# Reshaping a nanobody against a bacterial Trm112p-like protein

The nanobody covers a short helix on a bacterial Trm112p-like protein, along with the loop that follows it and another loop near the C-terminus. The helix mixes small alanines and larger hydrophobic residues with acidic side chains.

Target sequence: MVNPELLKILVCPENKTPLHPAAPEVLDALNAEVVAGTLKNRAGDTVTDLIQEGLIREDGAVLYIVRDDIPVMLIEEAVPLAKDGSDC

Starting nanobody: QVQLVESGGGLVQAGGSLRLSCAASGITHLGIRMGWYRQAPGKERELVAGISMLFGRIYYADSVKGRFTISRDNAKNTVYLQMNSLKPEDTAVYYCAATILLDGYGDYWGQGTQVTVSS

This is the structural model for those sequences.
Amino acid sequence: MVNPELLKILVCPENKTPLHPAAPEVLDALNAEVVAGTLKNRAGDTVTDLIQEGLIREDGAVLYIVRDDIPVMLIEEAVPLAKDGSDC
Amino acid sequence: QVQLVESGGGLVQAGGSLRLSCAASGITHLGIRMGWYRQAPGKERELVAGISMLFGRIYYADSVKGRFTISRDNAKNTVYLQMNSLKPEDTAVYYCAATILLDGYGDYWGQGTQVTVSS
């Protein structure tokens, strides 16, 4: 589990907006795609490990994977969440 | 108890269209992924199209992009596969599948429906 005090100061490295922990239902939906072999990160690499924790950007557009209680704060490894992000 | 029932298969000439349906029951969780797989004789089963029920994210295999469209009807708990511009290589048994992690078992499968595309 990510330290709550760290969560207060973590921001998306792309747009500097806040992050919050992903709910279990979100993780289940993503992991269903992981099991199917169809989940890609922003680099286009297939995510092959089940996601135990994630941090979602305030706008709901991306998730950063948490591994061993350490957030992976790399833009290219983030998981896109919404397909309907075409709005401005 | 999750149950998936496919329908809509059959014989069609090349260039034709078919629409497959998958009616799902017993699904009470939003963290699921539904999709269509196919298996031709002597070949491995392959994912054709999938949809994340929570995120709406759609996946298509490269071989069907632009020809097949996956969609859902939430009121009927039904997922559809519209197959246009069919080719003989699309001939296979098509299976509806649901991937669910709540039970720890992964996948649920329908019985399959045959699609045959004649030249």

Numbering runs sequentially along each chain and follows no antibody scheme. At the start, the binder's CDR2 lays Leu54 against target Val26 and Ala29, and Phe55 against target Ala29, Leu30 and Leu81, while CDR1 and CDR3 meet the helix around target Ala32.

All structures, and all judgments of whether a substitution helps, hurts or leaves binding alone, are computed rather than measured. Each variant is built from the working design, the best so far, and compared with it.

## Ile32 to Asn, Arg33 to Phe, Ile58 to Thr

In CDR1, Arg33 touches target Ala32, Glu33 and Ala36 and hydrogen-bonds to Thr38. Neither its neighbour Ile32 nor Ile58 in CDR2 makes steady target contact. Together, the substitutions are predicted to improve binding, and all three enter the working design.

Asn32 now reaches target Ala32, while Phe33 covers target Ala32, Glu33 and Ala36 without the hydrogen bond. A flat ring plausibly suits this alanine-rich patch, though no single substitution can be credited.

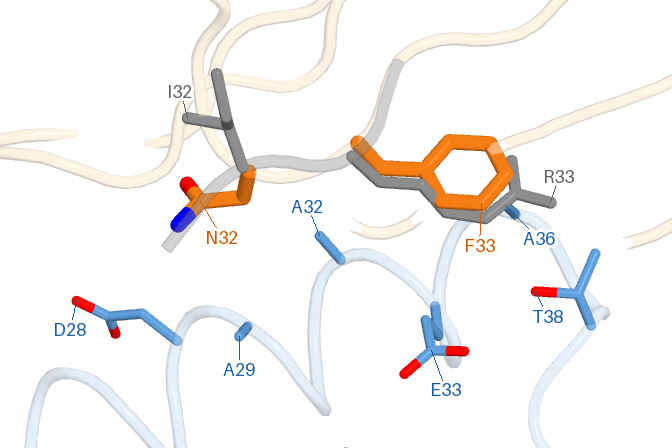
Arg33 to Phe and Ile32 to Asn, with old side chains gray, new ones orange, and target residues, including Ala32, Glu33 and Ala36, blue. Dashes in these pictures mark polar contacts in a single prediction; some don't hold up in repeat predictions, and the text doesn't count them.

## Asn32 to Trp, Arg57 to Glu, Tyr105 to Val

Arg57 in CDR2 forms a salt bridge with target Glu33 and a hydrogen bond to the backbone of target Pro80. Asn32 touches target Ala32, and Tyr105 in CDR3 has no steady partner. Predicted affinity falls sharply, and the variant is dropped.

The model cannot place it with confidence. The likeliest cause is a negative charge facing target Glu33, although the other substitutions may contribute.

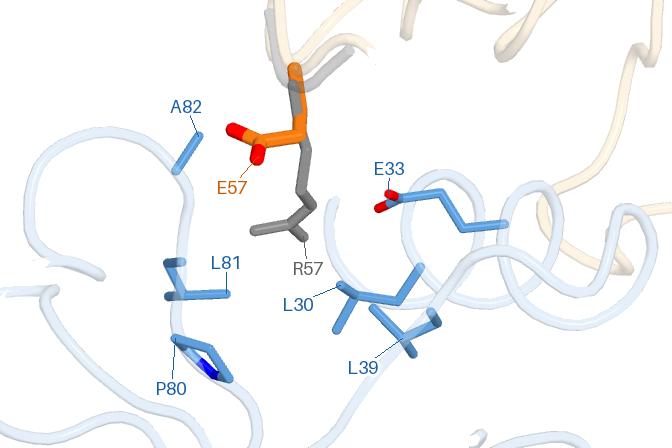
Arg57 to Glu, laid onto the earlier design's pose, near target Glu33, Leu39 and Pro80.

## Tyr59 to Gly

Tyr59 in CDR2 rests against target Thr38. With glycine there, the nanobody is far less likely to bind, by the model, so tyrosine stays.

No reliable bound arrangement emerges. Glycine removes the ring that covered the target loop and may also loosen the binder's backbone near Arg57.

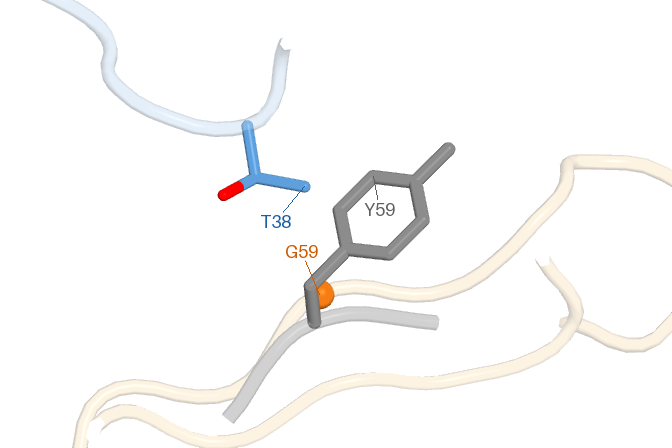
Tyr59 to Gly beside target Thr38.

## Leu102 to Gly

Leu102 in CDR3 only grazes target Asp28. This substitution is predicted to strengthen binding and is carried forward.

Gly102 makes equally little contact, but binder Thr99 picks up target Val35. Leucine is a poor partner for a carboxylate, and removing it may let CDR3 settle more comfortably.

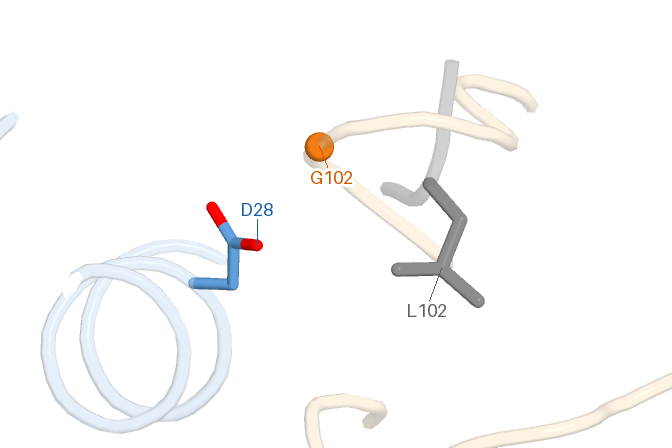
Leu102 to Gly beside target Asp28.

## Ile100 to Val

Ile100 in CDR3 has no lasting contact with the target. Shortening it is predicted to impair binding, and isoleucine is retained.

Val100 also stays clear of the target, while binder Thr99 loses target Val35. Isoleucine may help shape the loop, which would let it matter from outside the interface.

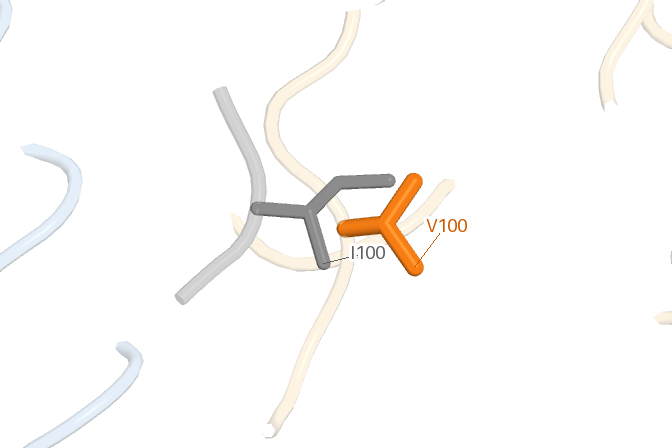
Ile100 to Val, with no target residue close enough to draw.

## Gly31 to Ile, Gly102 to Thr, Gly106 to Ala

Gly31 in CDR1 brushes target Glu25, Asp28, Ala29 and Ala32. In CDR3, Gly102 skims target Asp28 and Gly106 has no steady contact. Predicted affinity rises, and the working design takes all three.

Thr102 hydrogen-bonds to target Asp28, while Ile31 and Ala106 make no steady contact. Binder Asn32 now lies against target Asp28, Ala29 and Ala32, though Phe33 loses a contact with target Thr38, and Thr99 with target Val35. The new hydrogen bond could explain the gain, as could stiffer loops with fewer glycines.

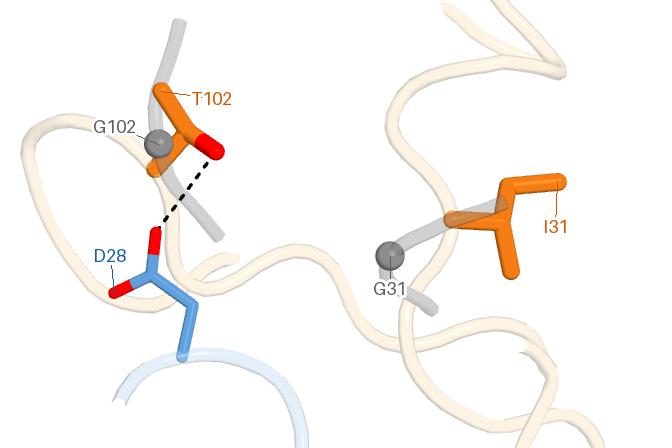
Gly31 to Ile and Gly102 to Thr near target Asp28, with the old binder laid onto the new pose.

## Asn32 to Leu, Phe33 to Arg, Thr99 to Ile

Asn32 meets target Asp28, Ala29 and Ala32, Phe33 covers target Glu33 and Ala36, and Thr99 in CDR3 touches target Ala32. The combination is predicted to weaken binding and is set aside.

Leu32 loses target Ala29, Arg33 adds target Ala32, and Ile99 adds target Val35. Binder Tyr105 gains hydrogen bonds to target Asp28 and Asn31, but binder Ser52, Leu54 and Leu101 lose target Glu33, Val26 and Asn31, respectively. The new contacts seem to come at the expense of the wider fit.

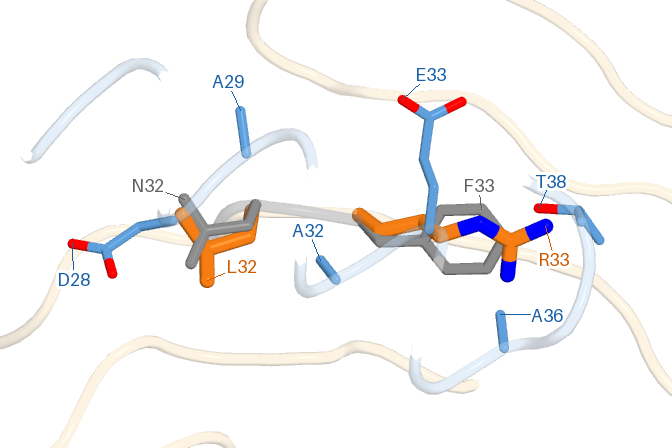
Phe33 to Arg and Asn32 to Leu near target Asp28, Ala32, Glu33 and Ala36.

## Arg57 to Tyr

Binder Arg57, which links target Glu33 and the Pro80 backbone, is here replaced alone. By the model, the variant is much less likely to bind, and arginine remains.

Its position on the target becomes uncertain. Tyrosine, like glutamate, cannot form the salt bridge, which suggests that this site needs arginine's positive charge and reach.

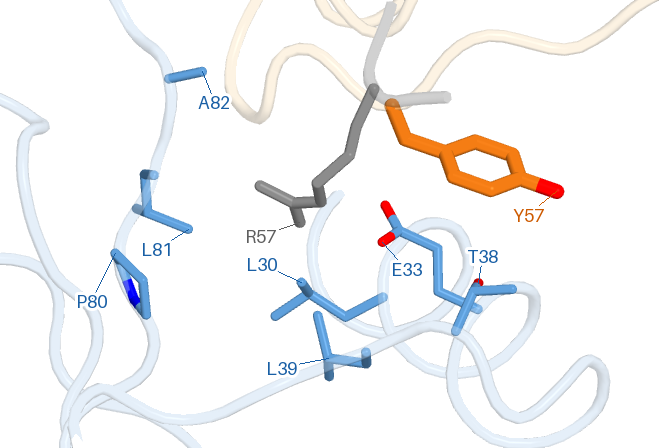
Arg57 to Tyr among target Leu30, Glu33, Leu39 and Pro80.

## Ser52 to Val

Ser52 in CDR2 sits against target Glu33. Predicted affinity falls with valine, so serine is kept.

Val52 touches target Ala29 as well as Glu33, but binder Asn32 loses target Ala29 and Ala32, and Phe33 loses target Glu33. The branched side chain probably nudges CDR1 off the helix.

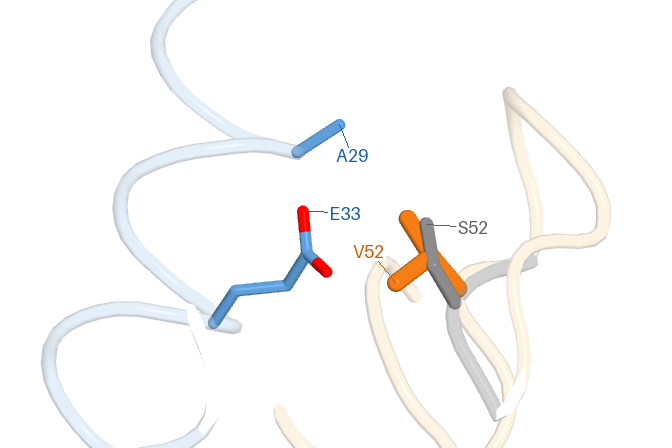
Ser52 to Val beside target Ala29 and Glu33.

## Asn32 to Ile

Binder Asn32 nestles against target Asp28, Ala29 and Ala32. Restoring the original isoleucine is predicted to impair binding severely, and the working design is unchanged.

The model finds no convincing placement. Isoleucine made no steady contact in the starting design either, so a compact polar side chain appears better suited to this spot beside target Asp28.

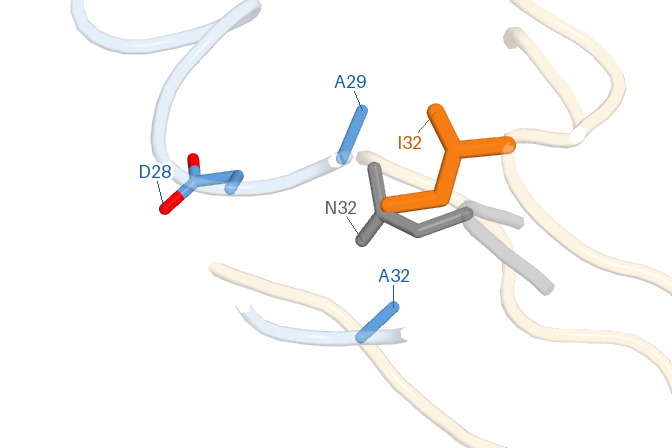
Asn32 to Ile beside target Asp28, Ala29 and Ala32.

## Phe33 to Ile, Arg57 to Tyr, Tyr59 to Gly

Binder Phe33 lies over target Glu33 and Ala36, Arg57 holds target Glu33 and Pro80, and Tyr59 leans on target Thr38. Predicted affinity drops steeply, and none of the substitutions is kept.

There is no trustworthy complex to inspect. The changes at binder positions 57 and 59 each had that effect alone, so this variant says little about Ile33.

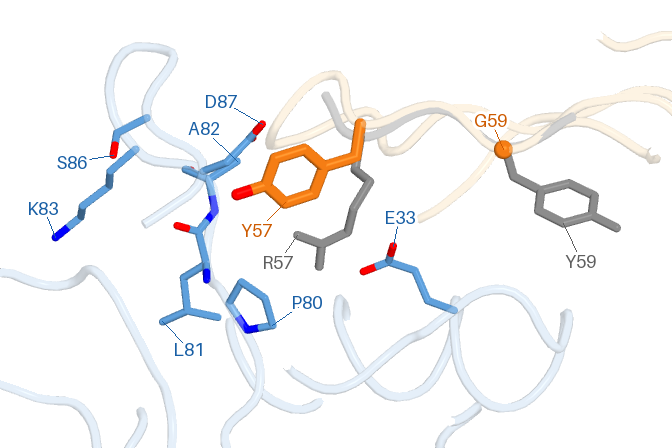
Arg57 to Tyr and Tyr59 to Gly, laid onto the earlier design's pose, near target Glu33, Pro80 and Leu81.

## Asn32 to Met, Phe55 to Met, Thr102 to Leu

Binder Asn32 contacts target Asp28, Ala29 and Ala32, Phe55 covers target Ala29, Leu30 and Leu81, and Thr102 hydrogen-bonds to target Asp28. This set is predicted to weaken binding greatly and is discarded.

Met32 keeps the same partners, but Met55 loses target Leu30 and Leu102 makes no steady contact. Binder Leu54 and Leu101 also lose helix contacts, while Arg57 and Tyr105 gain some. Poorer hydrophobic packing and the missing threonine hydrogen bond are plausible causes that cannot be separated here.

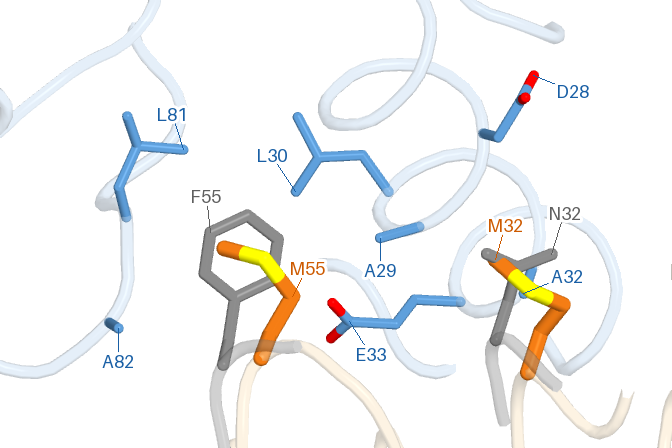
Phe55 to Met and Asn32 to Met near target Asp28, Ala29, Leu30 and Leu81.

## Phe33 to Tyr

The ring of binder Phe33 rests on target Glu33 and Ala36. Predicted affinity is essentially unchanged with tyrosine, and the working design keeps phenylalanine.

Tyr33 preserves both contacts and adds a hydrogen bond to target Thr38. That bond may only repay the cost of taking the hydroxyl out of water, leaving the ring to do the work.

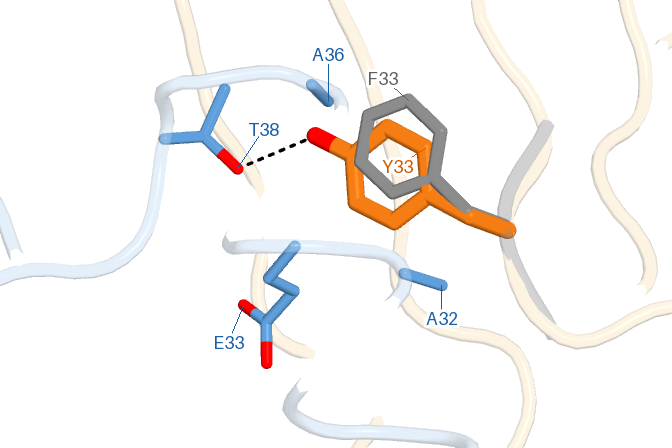
Phe33 to Tyr beside target Glu33, Ala36 and Thr38.

## Ser52 to Met

Binder Ser52, next to target Glu33, is exchanged for a long, flexible residue. The model makes this variant far less likely to bind, so serine stays.

Met52 reaches target Ala29 and Glu33, but binder Phe55 loses target Ala29 and Leu30. As with valine, extra bulk seems to displace a neighbour from the helix.

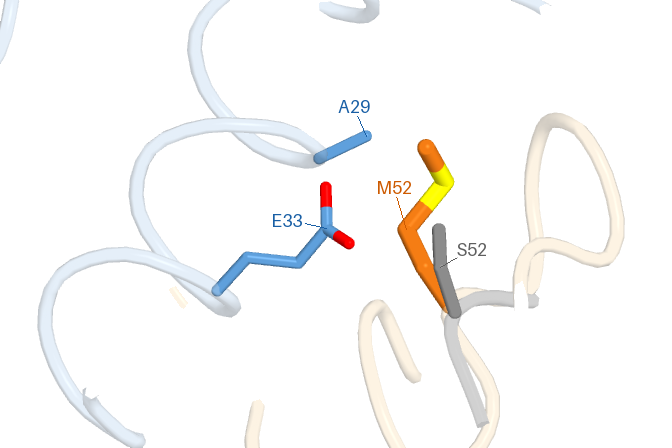
Ser52 to Met beside target Ala29 and Glu33.

## Asn32 to Leu, Ser52 to Asn, Thr102 to Leu

Binder Asn32 touches target Asp28, Ala29 and Ala32, Ser52 abuts target Glu33, and Thr102 hydrogen-bonds to target Asp28. These substitutions are predicted to impair binding and are not adopted.

Asn52 hydrogen-bonds to target Glu33 and the Ala29 backbone, and binder Tyr105 to target Asp28 and Asn31. However, Leu32 loses target Ala29, Leu102 loses target Asp28, and binder Leu101 leaves target Asn31 and Ala32. The added hydrogen bonds apparently fail to offset those losses.

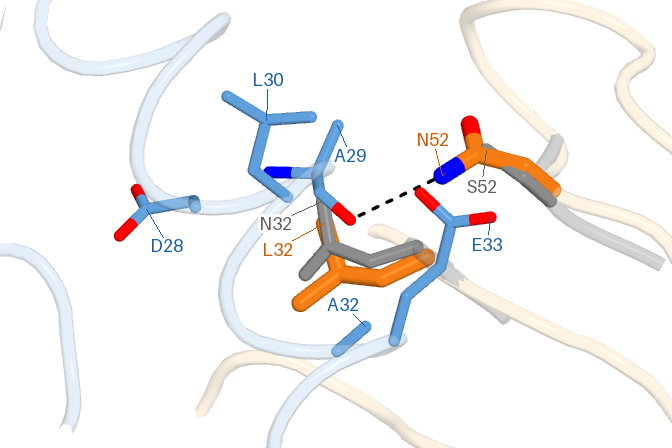
Asn32 to Leu and Ser52 to Asn near target Asp28, Ala29, Ala32 and Glu33.

## Phe33 to Ile

Binder Phe33, spanning target Glu33 and Ala36, now changes to isoleucine alone. Predicted affinity falls a long way, and phenylalanine is retained.

Ile33 touches only target Ala32, and binder Ser52 loses target Glu33. Since tyrosine is tolerated, the position probably needs a broad aromatic face more than hydrophobicity alone.

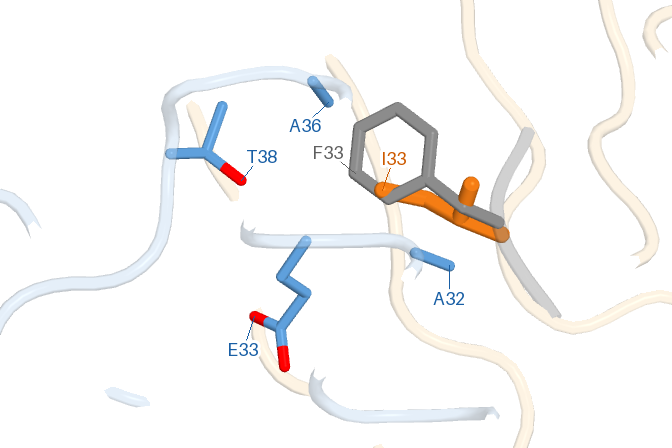
Phe33 to Ile beside target Ala32, Glu33 and Ala36.

## The final design

The best design is the one completed by the substitutions at binder positions 31, 102 and 106. By the model, it is far more likely to bind than the starting nanobody, and its interface is predicted with confidence. Overall it carries Gly31 to Ile, Ile32 to Asn, Arg33 to Phe, Ile58 to Thr, Leu102 to Thr and Gly106 to Ala.

Final sequence: QVQLVESGGGLVQAGGSLRLSCAASGITHLINFMGWYRQAPGKERELVAGISMLFGRTYYADSVKGRFTISRDNAKNTVYLQMNSLKPEDTAVYYCAATILTDGYADYWGQGTQVTVSS

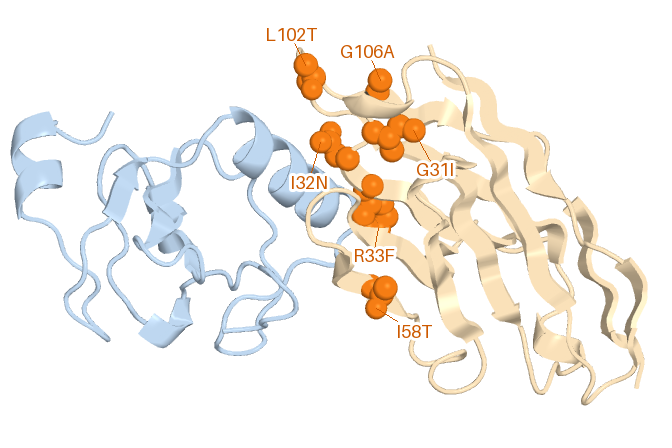
The whole final complex, with the target pale blue, the binder pale orange, and side chains that differ from the start as orange spheres.

## What this target wants from a binder

In CDR2, the predictions favor arginine at 57 to engage target Glu33 and Pro80, tyrosine at 59 against target Thr38, and a small serine at 52. Binder Leu54 and Phe55 cover the hydrophobic patch, though neither is varied alone.

In CDR1, they favor compact, polar asparagine at 32 and an aromatic ring at 33, either phenylalanine or tyrosine. In CDR3, they favor isoleucine over valine at 100 and a smaller residue than leucine at 102, where threonine can hydrogen-bond to target Asp28. Binder Thr99, Leu101 and Tyr105 complete the contact along the helix.

The predictions argue against removing the charge at binder position 57, removing the rings at 33 or 59, adding bulk at 52, or placing large hydrophobic residues at 32 or 102. Across these variants, an extra contact seldom raises predicted affinity when neighbouring residues lose theirs.